The chemical problem at this site on a Trm112 family protein from Aeropyrum was a mixed one. Greasy side chains, charged groups and exposed loop backbone lay close together, so a binder had to cover the nonpolar parts without leaving polar groups buried and unpaired. The starting design was a helical minibinder of 86 residues.

Target sequence: MVRYYHIEMLACPECRNPRLILYVVREKRGAMPPQPERLKCRRWCYLFDRPASTVPLSTCVSSCVERDIEEGVLVCPACGRWYPIVEGIPVMMDDKYRDPERDREIASRLAGHVPEWVKLRAVAPVPLEPREAGEG

Starting binder: NKKFIKNIKKLKKIIDDFIKKGKLTEKQKKQLKELAKEAIFDFLFWLILMSVILGLKQMKKIKKSEEDKKFFDELLKDLKKNEPIQ

Backbone model:
């Protein structure tokens, strides 16, 4: 299962942006990893949404490293593509491998569980908010 | 690192062929099982492989045979059971 400290390993498969937006819909507590002191993030803390250098390691160990992300969404702020986290796995497929019908089904389930500011950014390849778009 | 890149390339070839032909060959099923064994030792590769298999299983534009649906379900079950320790 993916955890908050794994997210900085990921980049947008389309535009290679290494800084994603993470929104977590559901999480559960998992086991303490074997060497939690080695899990200090290098760039970004996705739990607190701030630079990793601003978060003490003791806070990571006490508040972060046991959290399993079960359901959520990753959004690339550069290109607006979104990638669901399904059963603890981020499904990071570029456009070549995306399926619009499947994406609409996922979007319809997620839209009621994610805030408006996420939906406004998650626009490609199929908008996360299923809209007729006033005009389209 | 060289092993990781080699495995990613193998995986991409299997994906591209599956999308084009709509079926897995017995050779490709064997290749995916071998990649799953190697994924036990590399969490990032395990995550990529899980992502790909979930994506292919959920893909609607490819009409999958019952044999291939069953293969994907069995492979995902085995991968989840053998998640690498971080």
């Amino acid at each position: 299962m993916v955890r908050y400290y794994h997210i900085e390993m990921l980049a947008c498969p389309e535009c290679r942006n290494p800084r994603l937006i993470l929104y977590v819909v559901r999480e559960k507590r998992g086991a303490m990893p074997p060497q939690p002191e080695r899990l200090k993030c290098r760039r970004w803390c996705y739990l607190f949404d701030r630079p990793a250098s601003t978060v003490p390691l003791s806070t990571c160990v006490s508040s972060c490293v046991e959290r399993d992300i079960e359901e959520g969404v990753l959004v690339c702020p550069a290109c607006g593509r979104w990638y669901p986290i399904v059963e603890g796995i981020p499904v990071m497929m570029d456009d070549k491998y995306r399926d619009p019908e499947r994406d609409r089904e996922i979007a319809s389930r997620l839209a009621g569980h994610v805030p408006e500011w996420v939906k406004l950014r998650a626009v490609a390849p199929v908008p996360l908010e299923p809209r007729e778009a006033g005009e389209g | 690192n060289k092993k990781f890149i080699k495995n990613i390339k193998k995986l991409k070839k299997i994906i591209d062929d599956f999308i084009k032909k709509g079926k897995l060959t017995e050779k490709q099923k064997k290749q995916l099982k071998e990649l799953a064994k190697e994924a036990i030792f590399d969490f990032l590769f395990w995550l990529i492989l899980m992502s790909v298999i979930l994506g292919l299983k959920q893909m609607k534009k490819i009409k999958k045979s019952e044999e291939d649906k069953k293969f994907f379900d069995e492979l995902l079950k085995d991968l989840k059971k053998n998640e690498p320790i971080q």

All the structures and effects described here came from computational prediction, and none was measured. Each round made one change to the binder and compared it with the reference, meaning the best design up to that point.

## Round 1: E83D

E83D made the binder's predicted binding worse. In the tail after helix 4, E83 hydrogen-bonded to the backbone of target M1. Aspartate kept that bond, but binder I85 lost its packing against target P34. Making the same bond with a shorter side chain may have pulled the tail out of place.

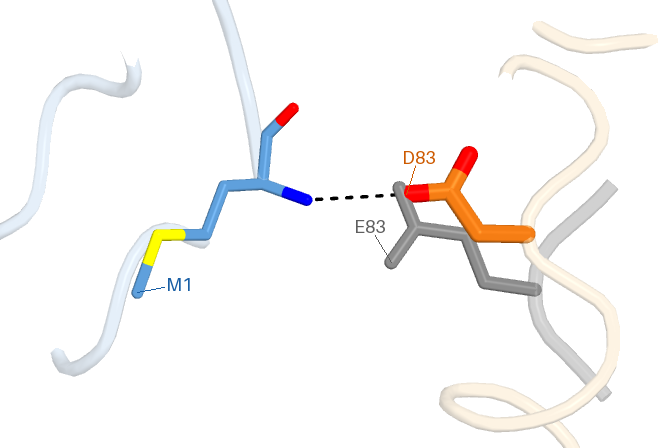
E83D beside target M1, with the old side chain in gray, the new one in orange and target residues in blue. Dashes in these pictures mark polar contacts in a single prediction; some don't hold up in repeat predictions, and the text doesn't count them.

## Round 2: Q58F

Carrying Q58F, the modelled complex appeared about as stable as the reference, so the change was not kept. Glutamine at the end of helix 3 lay against target R102, and phenylalanine did likewise. An aromatic ring can rest along an arginine, which suggested that this contact needed surface more than it needed an amide.

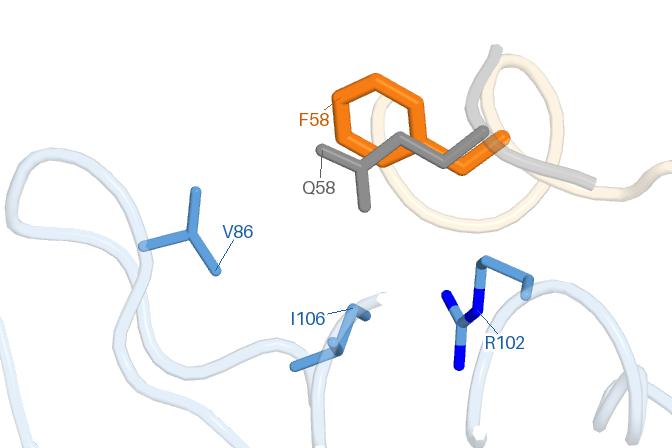
Q58F with target V86, R102 and I106.

## Round 3: M59Y

The M59Y variant underperformed the reference in predicted binding. From the loop after helix 3, M59 touched target Y97 and D99, whereas tyrosine touched only D99. Binder K60 and K61 also lost their packing on target R102 and D99, respectively. A rigid ring probably could not follow the path of the flexible methionine and disturbed its neighbors.

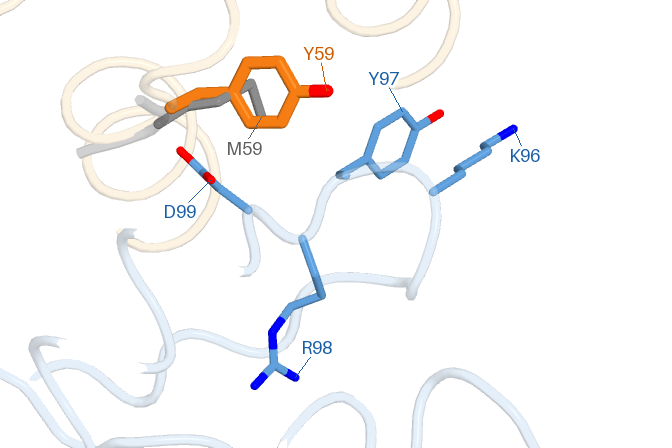
M59Y with target K96, Y97, R98 and D99.

## Round 4: Q86H

Per the model, Q86H moved binding neither up nor down to any real degree, and glutamine stayed. This last residue of the binder had only grazed target H6, P33 and P34. Histidine settled against H6, but a contact made by a presumably mobile chain end seemed to be worth little.

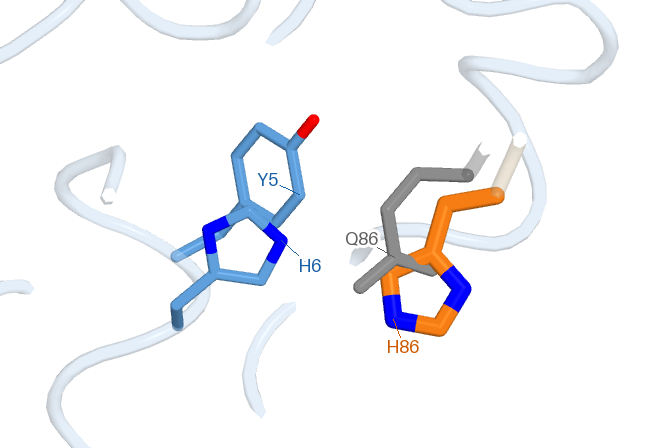
Q86H with target Y5 and H6.

## Round 5: L47A

L47A was predicted to make the binder hold the target far less well. Leucine in helix 3 packed against target P90, and alanine still touched it. Around it, however, binder W46 lost target I89, S51 lost its hydrogen bond to the backbone of target M92, and K60 lost its packing on target R102. New contacts from binder F43, S51 and Q86 did not compensate. Removing leucine's bulk likely left the middle of the interface underfilled and let the helix resettle.

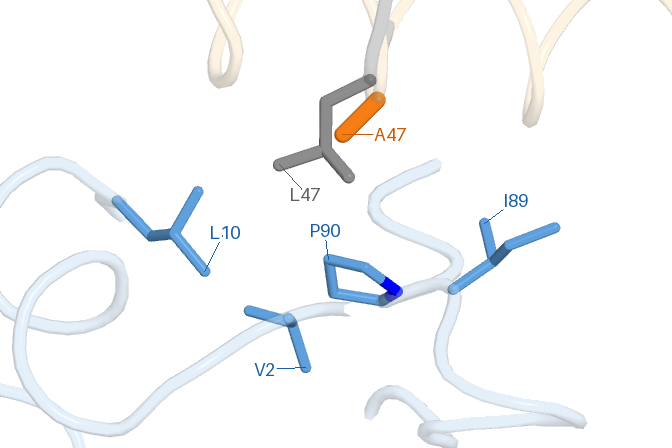
L47A with target V2, L10, I89 and P90.

## Round 6: L54Q

With L54Q, the computed complex appeared more stable, and this design became the reference. Both residues packed from helix 3 against target I89 and V91. Elsewhere, binder K80 gained contact with I89 while W46 lost it. No new hydrogen bond accounted for the improvement. Glutamine may have suited the edge of a greasy patch, offering methylenes for packing and a tip comfortable in water.

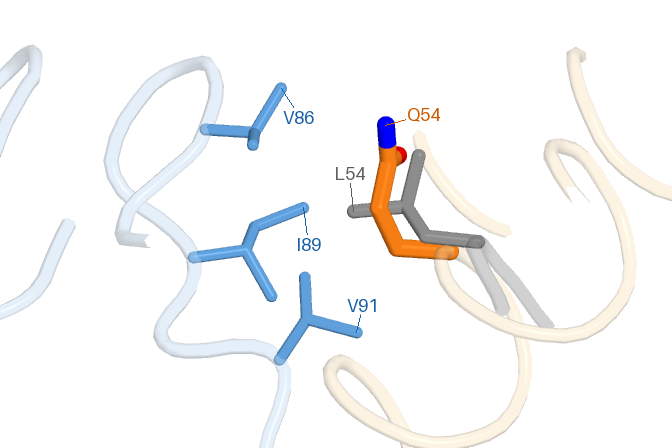
L54Q with target V86, I89 and V91.

## Round 7: M50I

In predicted binding, the M50I variant fell far short of the new reference. Methionine and isoleucine both packed from helix 3 on target I89, so the contacts did not explain the drop. Isoleucine branches at the beta carbon, and bulk that close to the backbone may have fitted poorly where a slender chain had been.

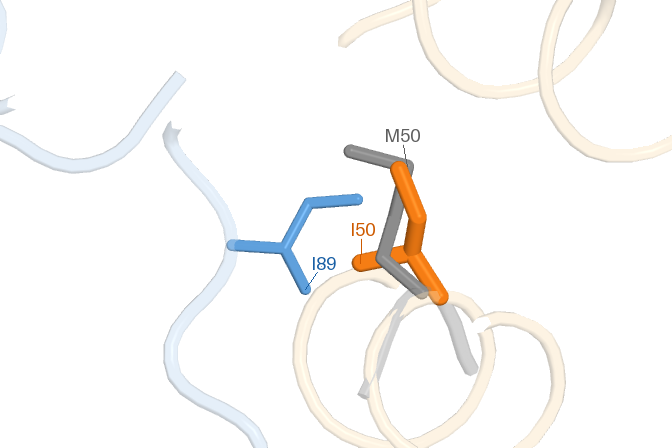
M50I with target I89.

## Round 8: Q86R

After Q86R, modelled binding moved downward. The terminal glutamine now only brushed target Y5, H6, M9 and L39, and arginine did no more. The contacts offered no clear cause. Since histidine had been tolerated earlier, arginine's length or its unpaired positive charge may have been the burden.

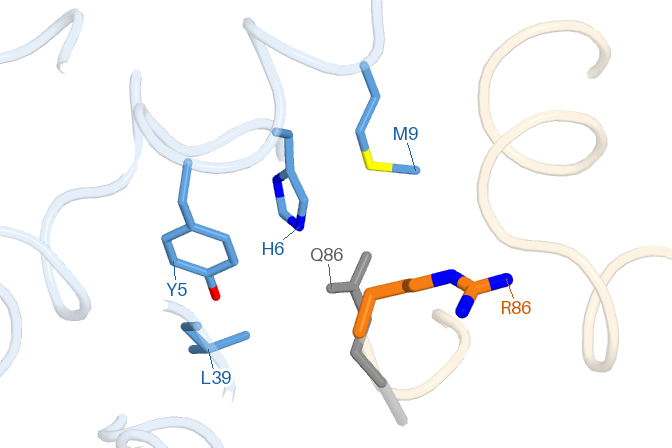
Q86R with target Y5, H6, M9 and L39.

## Round 9: D16E

D16E weakened the binder's expected grip on the target. From helix 1, D16 made both a salt bridge to target K96 and a hydrogen bond to target Y97. Glutamate kept the hydrogen bond and packed on Y97, but gave up the salt bridge. The charge was identical, so the extra methylene probably carried the carboxylate past the spot where it could serve both partners.

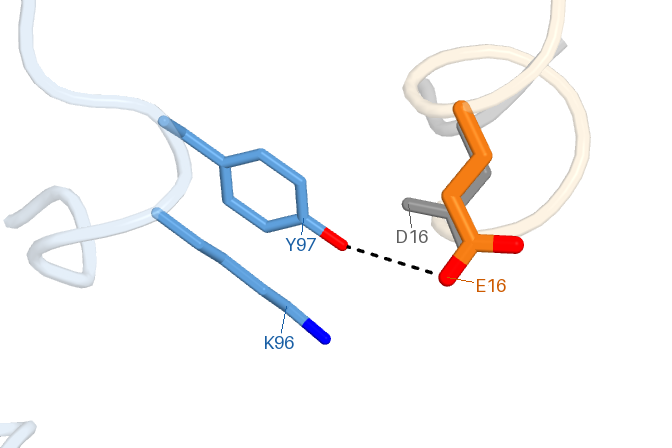
D16E with target K96 and Y97.

## Round 10: Q58V

The complex carrying Q58V looked far less stable than the reference in the prediction. Valine still touched target R102, as glutamine had, but neighboring binder M59 came off target Y97. Phenylalanine had been acceptable here, so losing polarity was an unlikely cause. More plausibly, short, beta-branched valine unsettled the end of the helix and the loop beyond it.

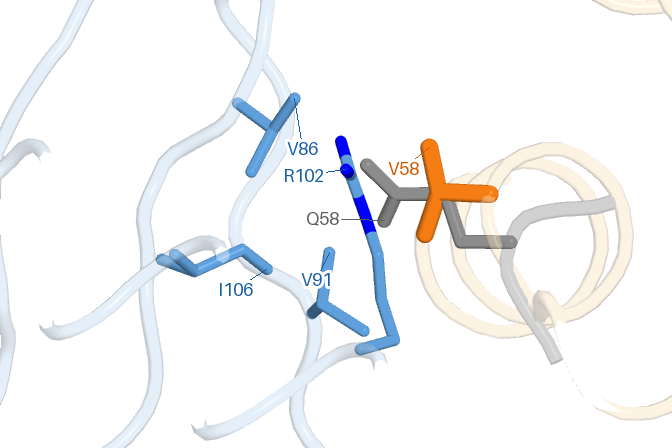
Q58V with target V86, V91, R102 and I106.

## Round 11: I15N

The I15N variant trailed the reference by a wide margin in computed binding. I15 in helix 1 packed on target Y97, and asparagine remained in contact. The difference was probably chemical: isoleucine laid hydrocarbon against the tyrosine, while asparagine brought an amide that had to shed water and gained no hydrogen bond to the target in return.

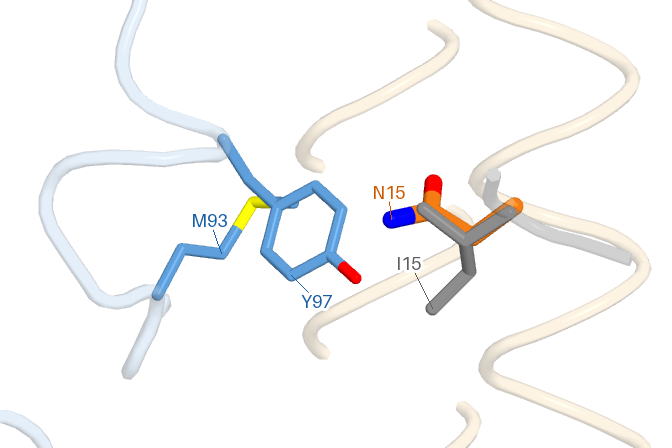
I15N with target M93 and Y97.

## Round 12: G55W

The model had binding going down with G55W. Glycine in helix 3 had scarcely reached target V91 and M93. Tryptophan packed on both and on target Y97, and hydrogen-bonded to the Y97 backbone. Binder V52 and K57 gained contacts too. But binder M59, K61 and K80 lost their packing on target Y97, D99 and I89, respectively. The large ring seemed to win its place by displacing more useful interactions.

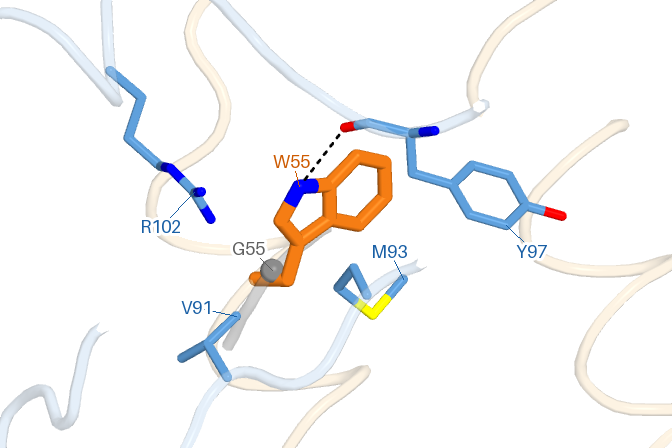
G55W with target V91, M93, Y97 and R102.

## Round 13: F43M

F43M improved predicted binding and joined L54Q in the reference. Like phenylalanine, methionine packed from helix 3 on target H6 and M9. The differences lay nearby: binder W46 now reached H6, and L47 reached both H6 and M9. In exchange, L47 left target P90, binder M50 eased off target I89, and binder E83 lost its bond to the target M1 backbone. The slimmer side chain may have let helix 3 sit closer to the target's N-terminal helix.

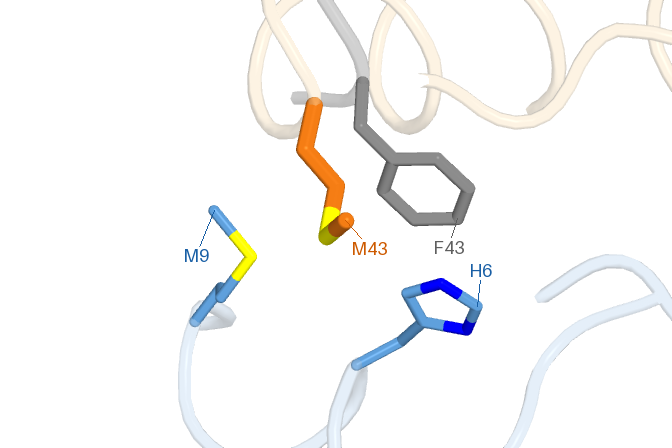
F43M with target H6 and M9.

## Round 14: M50V

Carrying M50V, the modelled complex was much less stable than the reference. M50 by now made only glancing contact with target M1 and I89, whereas valine packed on I89. Binder L47 returned to target P90, and binder K80 and E83 gained polar contacts, but W46 and L47 lost their new packing on the target's N-terminal helix. With both isoleucine and valine faring badly, beta branching became the likely culprit.

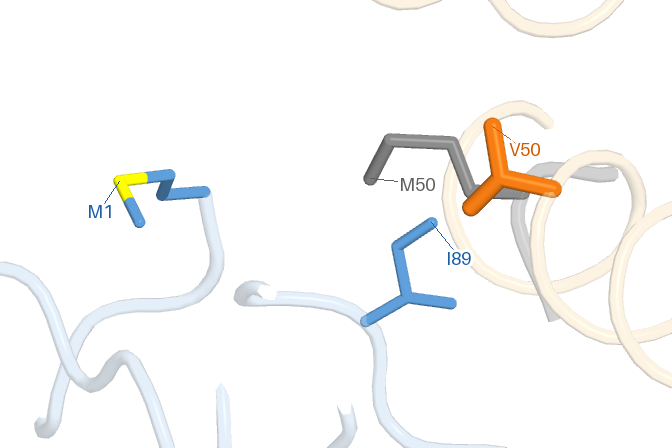
M50V with target M1 and I89.

## Round 15: K60N

The K60N variant roughly paralleled the reference in predicted binding, and lysine was retained. In the loop after helix 3, asparagine preserved the backbone hydrogen bond to target D99 and the packing on target R102. It lost contact with target E101 and replaced the salt bridge to target E105 with a hydrogen bond. A neutral polar partner apparently sufficed.

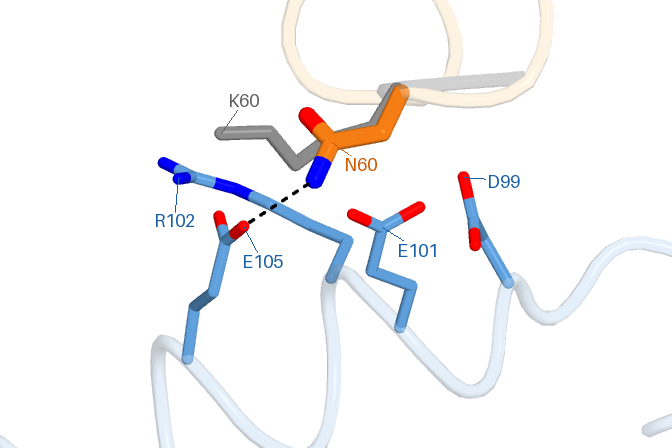
K60N with target D99, E101, R102 and E105.

## Round 16: Q54R

Computed binding dropped sharply after Q54R. Glutamine had rested on target I89 and V91. Arginine kept I89, lost V91 and hydrogen-bonded to the backbone of target V86, and the binder's pose shifted. Binder L47 and M50 gained packing elsewhere, but M43 lost target M9, and W46 and L47 lost target H6. Accommodating a long, charged side chain where leucine and glutamine had fitted probably drew helix 3 out of position.

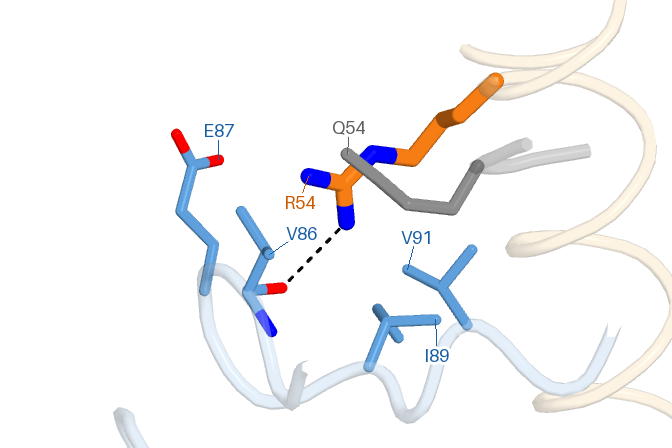
Q54R with target V86, E87, I89 and V91.

## What the predictions favored

The best design carried L54Q and F43M. Its predicted binding was far better than that of the starting design, and the interface was modelled with confidence.

Final binder: NKKFIKNIKKLKKIIDDFIKKGKLTEKQKKQLKELAKEAIFDMLFWLILMSVIQGLKQMKKIKKSEEDKKFFDELLKDLKKNEPIQ

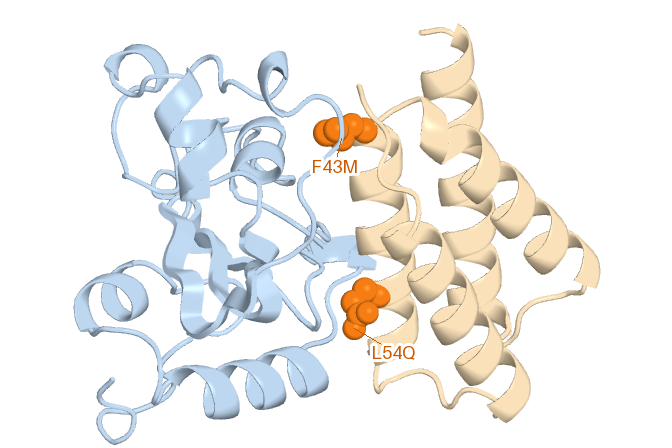
The whole final complex, with the target in pale blue, the binder in pale orange and the side chains that differ from the start as orange spheres.

On helix 3, the predictions favored flexible methionine at binder position 43 and the bulk of leucine at 47, which together with W46 covered target H6, M9 and L10. Position 50 did best with unbranched methionine, despite little direct contact. Against target I89 and V91, position 54 preferred neutral glutamine to leucine and especially to arginine. Binder S51 hydrogen-bonded to the backbone of target P90 and M92, although it was never varied.

Around target Y97, the predictions favored hydrophobic isoleucine at binder position 15, methionine at 59, and a short aspartate at 16 that also paired with target K96. There was more latitude at 58 (glutamine or phenylalanine), 60 (lysine or asparagine) and 86 (glutamine or histidine).

The things to avoid, as modelled, were beta branching at binder positions 50 and 58, large rings at 55 and 59, arginine at 54 and 86, a small residue at 47, an amide at 15, and altered acid length at 16 and 83. Overall, the predictions favored side chains that left their neighbors well seated over those that merely added contacts of their own.